# Minibinder design against a TerD domain-containing protein

Target, a TerD domain-containing protein: MSGLNSGLNKGLGRVEVTLRWDPAPIGAPAHDLDIVAGVFTADEPYGAPVQLVHFGSRSPDGTITLHRDSRTGQGFGYDEAMTLELDRLAPRYARVVVGVAIQQGGGRLAFGDIANTGIRVREGYTDLLVHDFADVPDALAATVVEFTRDGAEGWAYRPISHGYDADPQTFATLLGSARP

Starting minibinder: NVARLRKEIEALEDQIYALLQKMRARRQRGDDDEEAEEADEERLEELYEARREVFEELEAELQ

Backbone model:
């Protein structure tokens, strides 16, 4: 039965997001970035997230998990990765927004202050989106991509690059406001 | 009892956030205390499991 498709309604199932950036120079405040994700219902897709993943956490239903592979490293760049199992989300969830926030504990730090920041969104071996934040150099946080579905339709994606002058906690509350 | 379950989730999320910030602060200052890191990781898993259980109960109440 493999190879039977009913058309263009097959959607994204499992997505991987990876984030890389260069560390701060020795003696400077650390560069510390986090991938953030919000999950929204079909009824309020632009409202407050019903599930939120930030700061190295996982979603309450376990479908979205954040990993930080280089938390103890002192070499080139740090990596953070997020796994989104979109096909396991309950039917009432219709929008997921992914963004990046920069920790502000050492004073103001914007994307333009951090070398070699890059984010990659993949399904399997297919790159869906690659983004370097060059369009938001003065932002402290930015949205990157949204995933949406309409009823029983499969998940689709769309880039959304909106910069915010917000600390990470405030940015988490604003994820729903980003519109394509 | 949706109101009680929402309150329980909020309390667990506050504890998760506080623990994550504690672990982040340890790493930023370069403190290589493996025993503390292991203890915090074990506590974090306990909190995640507790929140998942409450969330599943809340989801069942909302159906």
């Amino acid at each position: 039965m493999s190879g039977l498709n009913s058309g263009l309604n097959k959607g994204l199932g499992r997505v991987e997001v990876t984030l890389r950036w260069d560390p701060a120079p020795i003696g400077a405040p650390a560069h510390d970035l986090d991938i953030v994700a919000g999950v929204f219902t079909a009824d309020e897709p632009y409202g407050a997230p019903v599930q939120l993943v930030h700061f190295g956490s996982r979603s309450p239903d376990g479908t979205i998990t954040l990993h930080r592979d280089s938390r103890t490293g002192q070499g080139f760049g740090y990596d953070e990765a997020m796994t989104l199992e979109l096909d396991r989300l309950a039917p009432r969830y219709a929008r997921v927004v992914v963004g990046v926030a920069i920790q502000q504990g050492g004073g103001r730090l914007a994307f333009g202050d951090i070398a070699n920041t890059g984010i990659r969104v993949r399904e399997g071996y297919t790159d869906l989106l690659v983004h370097d934040f060059a369009d938001v150099p003065d932002a402290l946080a930015a949205t990157v991509v949204e995933f949406t579905r309409d009823g029983a339709e499969g998940w689709a994606y769309r880039p959304i690059s909106h910069g915010y002058d917000a600390d990470p906690q405030t940015f988490a509350t604003l994820l729903g406001s980003a519109r394509p | 009892n949706v109101a009680r379950l929402r309150k329980e989730i909020e309390a667990l999320e506050d504890q998760i956030y506080a623990l994550l910030q504690k672990m982040r602060a340890r790493r930023q200052r370069g403190d290589d205390d493996e025993e503390a890191e292991e203890a915090d990781e074990e506590r974090l898993e306990e909190l995640y499991e507790a929140r998942r259980e409450v969330f599943e109960e809340l989801e069942a109440e909302l159906q």

All structures and binding outcomes described here were computed, not measured.

## Candidate 1: Q28N

Q28N, in the binder's first helix, ranked about level with the parent, the best design so far. Q28 had hydrogen-bonded to target D32, whereas asparagine, the same amide on a shorter chain, found no lasting partner. That bond appeared dispensable, and the parent was kept.

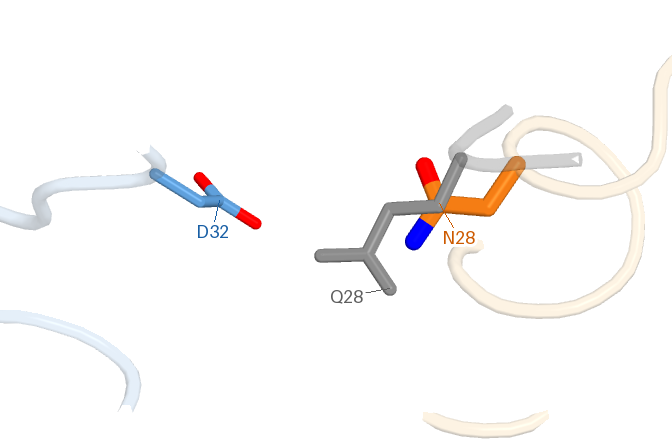
Q28N beside target D32, with the old side chain in gray, the new one in orange and target residues in blue. Here and below, any dashes link polar atoms that lie close in one sampled model; the text follows the consensus of the predictions, so the two can differ.

## Candidate 2: F55M

F55M, in the second helix, underperformed in silico and was dropped. Binder F55 had rested against target Q51, P60 and D61. The methionine variant could not be placed on the target with confidence, so its contacts were unknown. A flexible chain may have been a poor substitute for the flat ring.

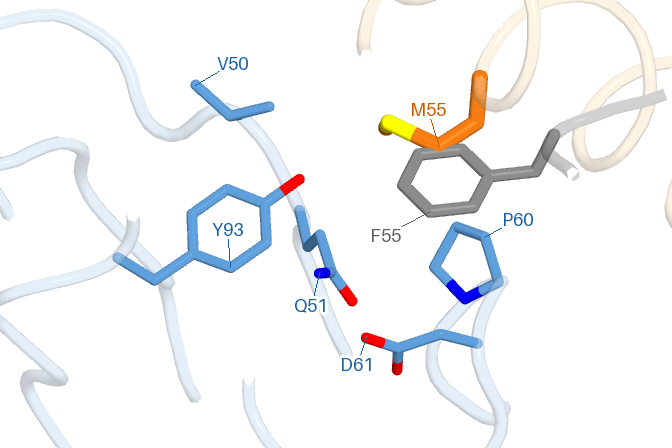
F55M with target V50, Q51, P60, D61 and Y93.

## Candidate 3: R51E

With R51E, also in the second helix, the ranking hardly moved. Binder R51 had hydrogen-bonded to the backbone of target R58 and leaned on target P60. Glutamate kept only the P60 contact. Elsewhere, binder Q21 gained a hydrogen bond to target Q103 and binder L62 met target R92, while binder L20 lost target G56. These changes may have balanced out. R51 stayed.

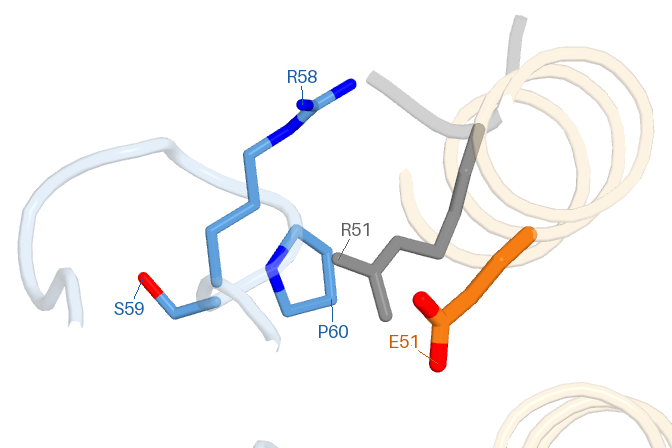
R51E with target R58, S59 and P60.

## Candidate 4: E59F

The E59F candidate ranked far worse than the parent. Late in the second helix, binder E59 had formed a salt bridge with target R92 and a hydrogen bond with target Y93. Phenylalanine can form neither, which probably explained the drop, although the variant's binding mode was too uncertain to read. The mutation was discarded.

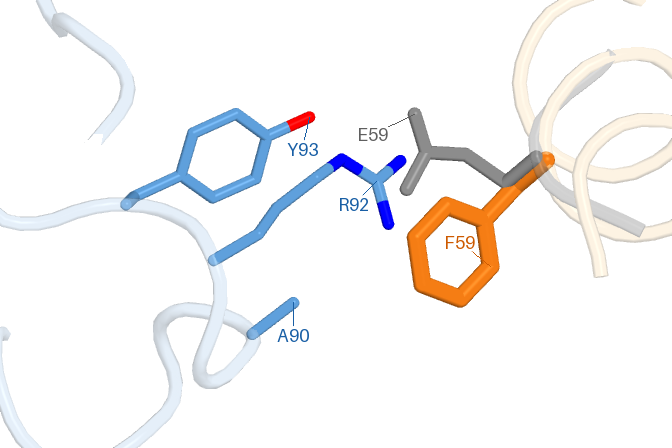
E59F laid onto the parent's pose, with target A90, R92 and Y93.

## Candidate 5: F55Y

F55Y ranked worse and was not adopted. Tyrosine added a hydroxyl to the binder ring that had lain against target Q51, P60 and D61. No reliable complex emerged, so the contacts could not explain the result.

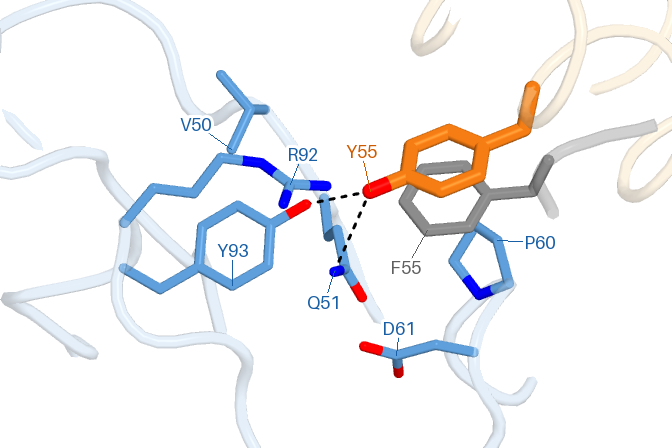
F55Y with target V50, Q51, P60, D61, R92 and Y93.

## Candidate 6: R24Q

R24Q, in the first helix, performed much like the parent in silico. Binder R24 had formed salt bridges with target D32 and D34 and lain against target Q103, while the neutral glutamine only grazed target R68. Binder L20, Q28 and Y48 also lost their respective contacts with target G56, D32 and S57. The contacts did not show why these losses cost so little. The parent was unchanged.

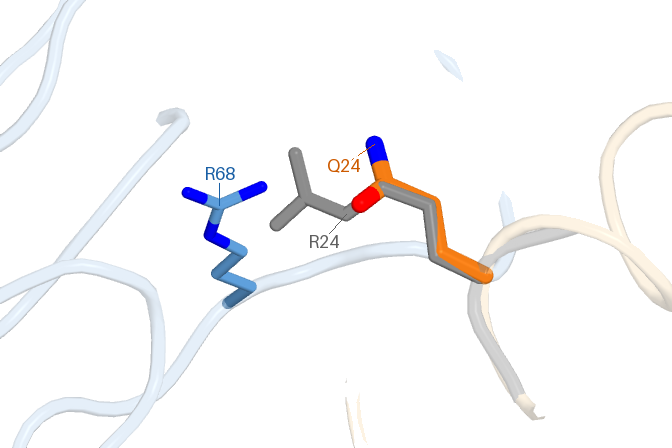
R24Q near target R68, with the old binder laid onto the new pose.

## Candidate 7: F55T

F55T underperformed in silico, and the phenylalanine was retained. Threonine is small, polar and branched next to the backbone, so it may have failed to cover the surface at target Q51, P60 and D61 as the ring had. This remained a guess, because the modelled placement was unreliable.

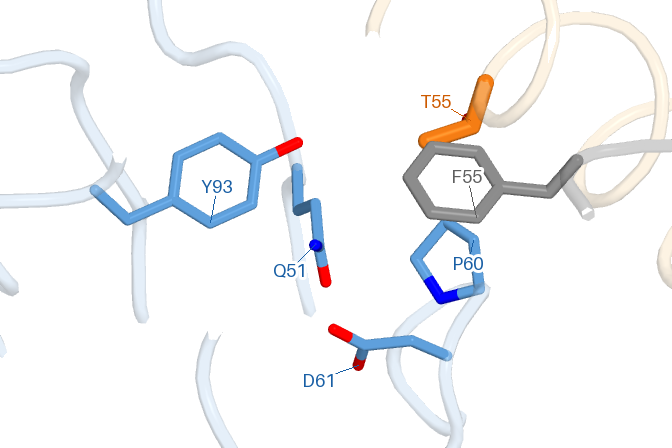
F55T with target Q51, P60, D61 and Y93.

## Candidate 8: E13H

E13H outperformed the parent in silico by a wide margin. In the first helix, binder E13 had only brushed target P60, whereas histidine settled against V50, Q51 and L52 on a target strand. A flat, mostly uncharged ring plausibly suited this partly hydrophobic patch better than a carboxylate.

Nearer the start of the helix, binder R6 gained a hydrogen bond to target T41, a salt bridge with D43 and contact with E44. The salt bridge between binder E45 and target R58 was lost. The benefit may therefore have extended beyond the histidine's own contacts. This candidate became the parent.

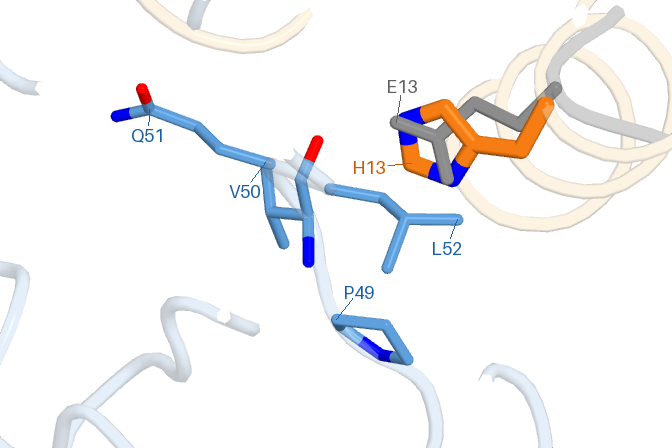
E13H with target P49, V50, Q51 and L52, the old binder laid onto the new pose.

## Candidate 9: L20A

The L20A candidate ranked worse. Midway along the first helix, binder L20 had covered target loop residues F55, G56 and S57, and alanine scarcely reached target F55. Binder R6 also traded target T41, D43 and E44 for a hydrogen bond to the backbone of A48, while binder Y17 gained one to target Q103. The loop seemed to need a larger nonpolar partner, and L20 was kept.

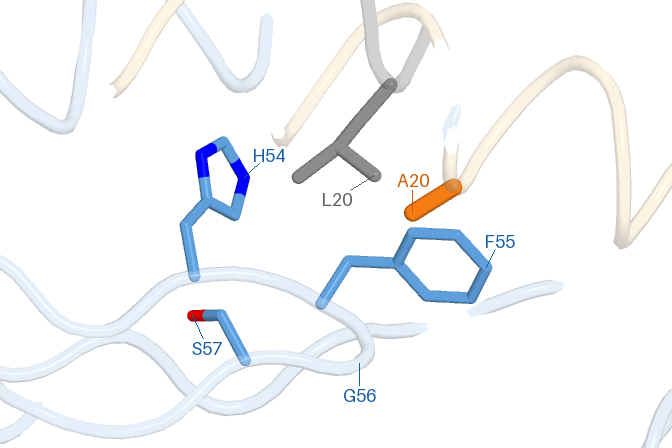
L20A with target H54, F55, G56 and S57.

## Candidate 10: Q21W

Q21W ranked better than the parent. In the first helix, binder Q21 had touched target F55 and hydrogen-bonded to target Q103. Tryptophan lay against both, and its broad indole probably offered the target's phenyl ring a better surface than an amide had.

Binder Y17 now hydrogen-bonded to target Q103, and binder I9 reached target V50. In exchange, binder Y17 left target A172, binder R24 left target Q103, and binder Y48 lost its bond to the backbone of target G56. The mutation was carried forward, making E13H+Q21W the parent.

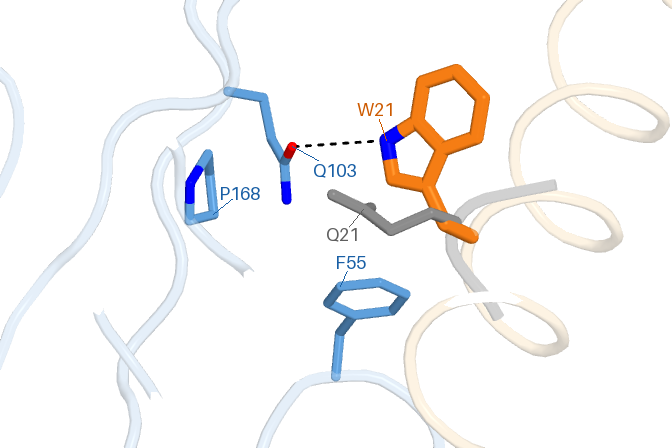
Q21W with target F55, Q103 and P168.

## Candidate 11: R24H

R24H fell far below the parent in the ranking and was rejected. Binder R24 had paired with target D32 and D34 and rested on target F55, despite the like charge of target R68 nearby. The shorter, largely neutral histidine made only glancing contact with D32 and F55.

Lost salt bridges could not be the whole explanation, since R24Q had given them up without penalty. Either the arginine mattered more in this parent or histidine fitted the site less well than glutamine.

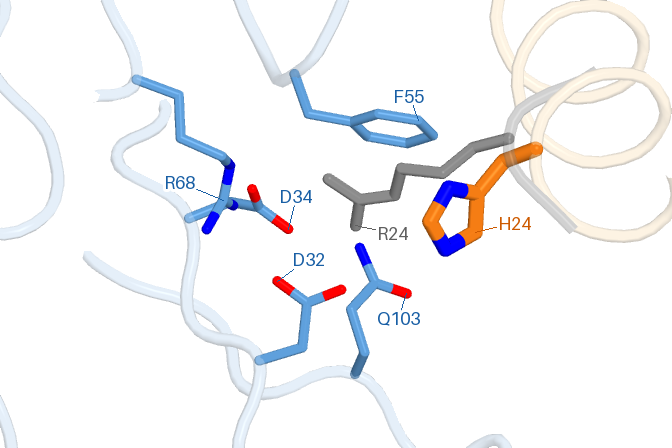
R24H with target D32, D34, F55, R68 and Q103.

## Candidate 12: F55Y

On the E13H+Q21W parent, F55Y made little difference to the ranking. Binder F55 had contacted target Q51, P60 and Y93. Tyrosine kept P60, reached target V50 and hydrogen-bonded to its backbone. Meanwhile binder L58 lost target V50, and the hydrogen bonds from binder Y17 to target Q103 and from binder E59 to target Y93 disappeared.

The same mutation had ranked worse on the starting design, so its effect apparently depended on the rest of the interface. The parent kept phenylalanine.

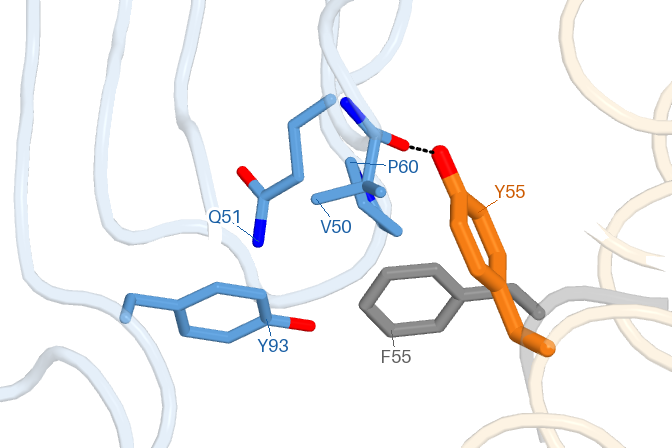
F55Y with target V50, Q51, P60 and Y93.

## Candidate 13: R6L

R6L underperformed heavily in silico. Binder R6 had engaged target T41, D43 and E44, but leucine only skimmed target E44 and V50, and binder E10 lost touch with target A48. This acidic patch likely called for a long, positively charged hydrogen-bond donor, a role leucine cannot fill. The arginine remained.

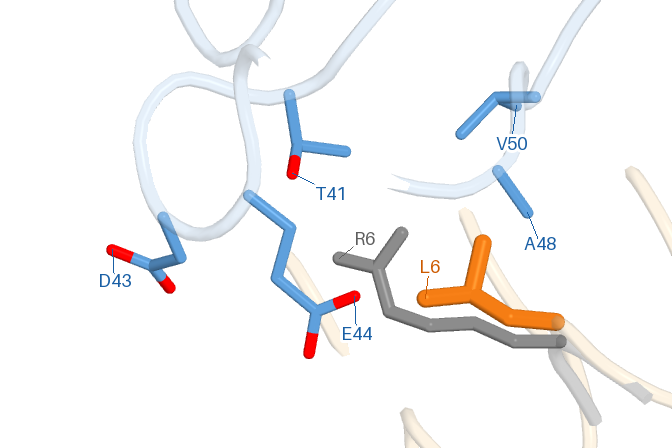
R6L with target T41, D43, E44, A48 and V50.

## Candidate 14: R51D

With R51D, the design ranked far worse and was set aside. Aspartate lost the binder arginine's hydrogen bond to the backbone of target R58 and hardly reached target P60. A restored bond from binder Y48 to the backbone of target G56, and added contact between binder E59 and target Y93, did not compensate.

R51E had been tolerated on the starting design, so negative charge alone was an unlikely cause. Glutamate had still reached P60, which suggested that length mattered. Aspartate also suits helices poorly, and the different parents may have played a part.

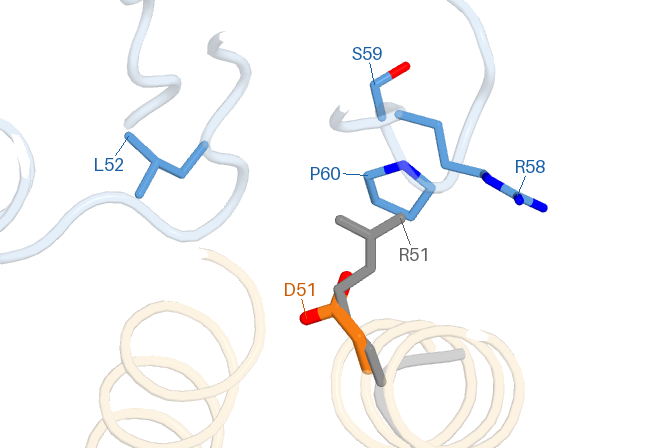
R51D with target L52, R58, S59 and P60.

## Candidate 15: Y17E

Y17E ranked far behind the parent. In the first helix, binder Y17 had nestled among target H54, F55, P168 and Q169 and hydrogen-bonded to Q103. Glutamate made only faint contact with H54.

The binder shifted on the target, and binder R6 came away from target T41, D43 and E44. In the new position, binder Y48, F55 and E59 gained contacts with target G56, D61 and Y93, respectively. The tyrosine had probably anchored the helix by filling a site that a smaller, charged side chain could not. It was retained.

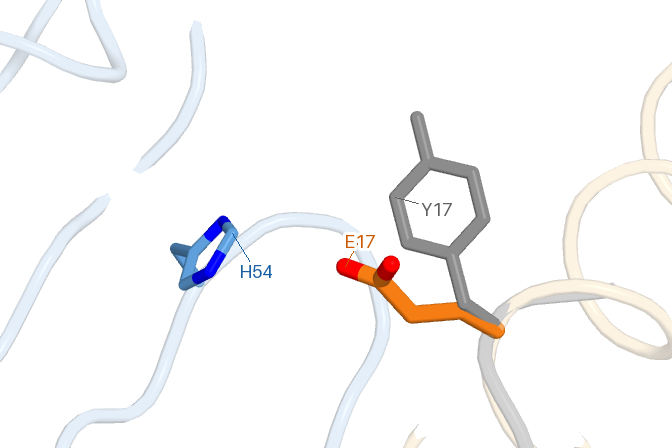
Y17E near target H54, with the old binder laid onto the new pose.

## Candidate 16: Q63E

Q63E, at the binder's C-terminus, ranked neither better nor worse. Glutamine and glutamate both only brushed target R92, so the added negative charge produced no salt bridge. Binder Y17 lost its hydrogen bond to target Q103 without evident cost. The parent stood.

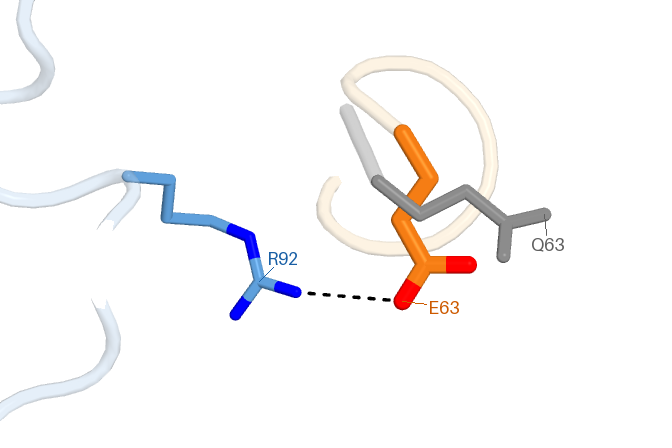
Q63E beside target R92.

## Final design: E13H+Q21W

The best design overall was E13H+Q21W. It ranked far better than the starting minibinder, and its interface was predicted with confidence.

Final sequence: NVARLRKEIEALHDQIYALLWKMRARRQRGDDDEEAEEADEERLEELYEARREVFEELEAELQ

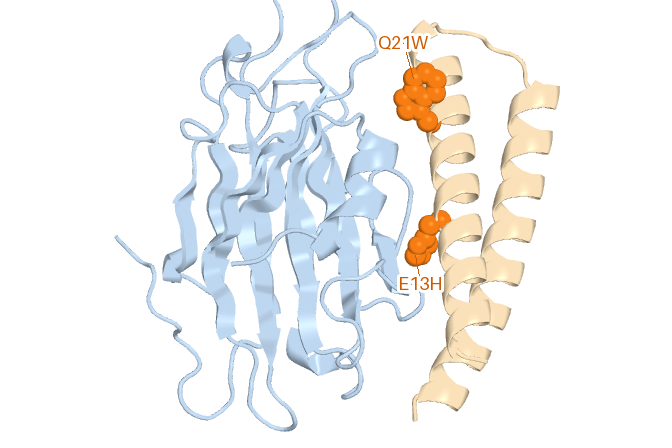
The whole final complex, with the target in pale blue, the binder in pale orange and the side chains that differ from the start as orange spheres.

## What the predictions favored for this target

On the binder's first helix, the predictions favored large aromatic or nonpolar side chains around target F55: tyrosine at 17, leucine at 20 and tryptophan at 21. They also favored histidine at 13 against target V50 to L52, and arginine at 6 facing the acidic patch at target D43 and E44. Arginine at 24, paired with target D32 and D34, was the safest choice, although glutamine was tolerated in the starting design.

On the second helix, they favored a side chain at 51 long enough to reach target P60, and an aromatic ring at 55, with phenylalanine the most dependable. Glutamate at 59 suited target R92 and Y93. The conservative mutations at binder positions 28 and 63 mattered little.

The changes to avoid, by the same predictions, were replacing the charged residues at binder positions 6 and 59 with hydrophobic ones, shrinking 20, and giving up the rings at 17 and 55. Histidine at 24 and aspartate at 51 were also strongly disfavored.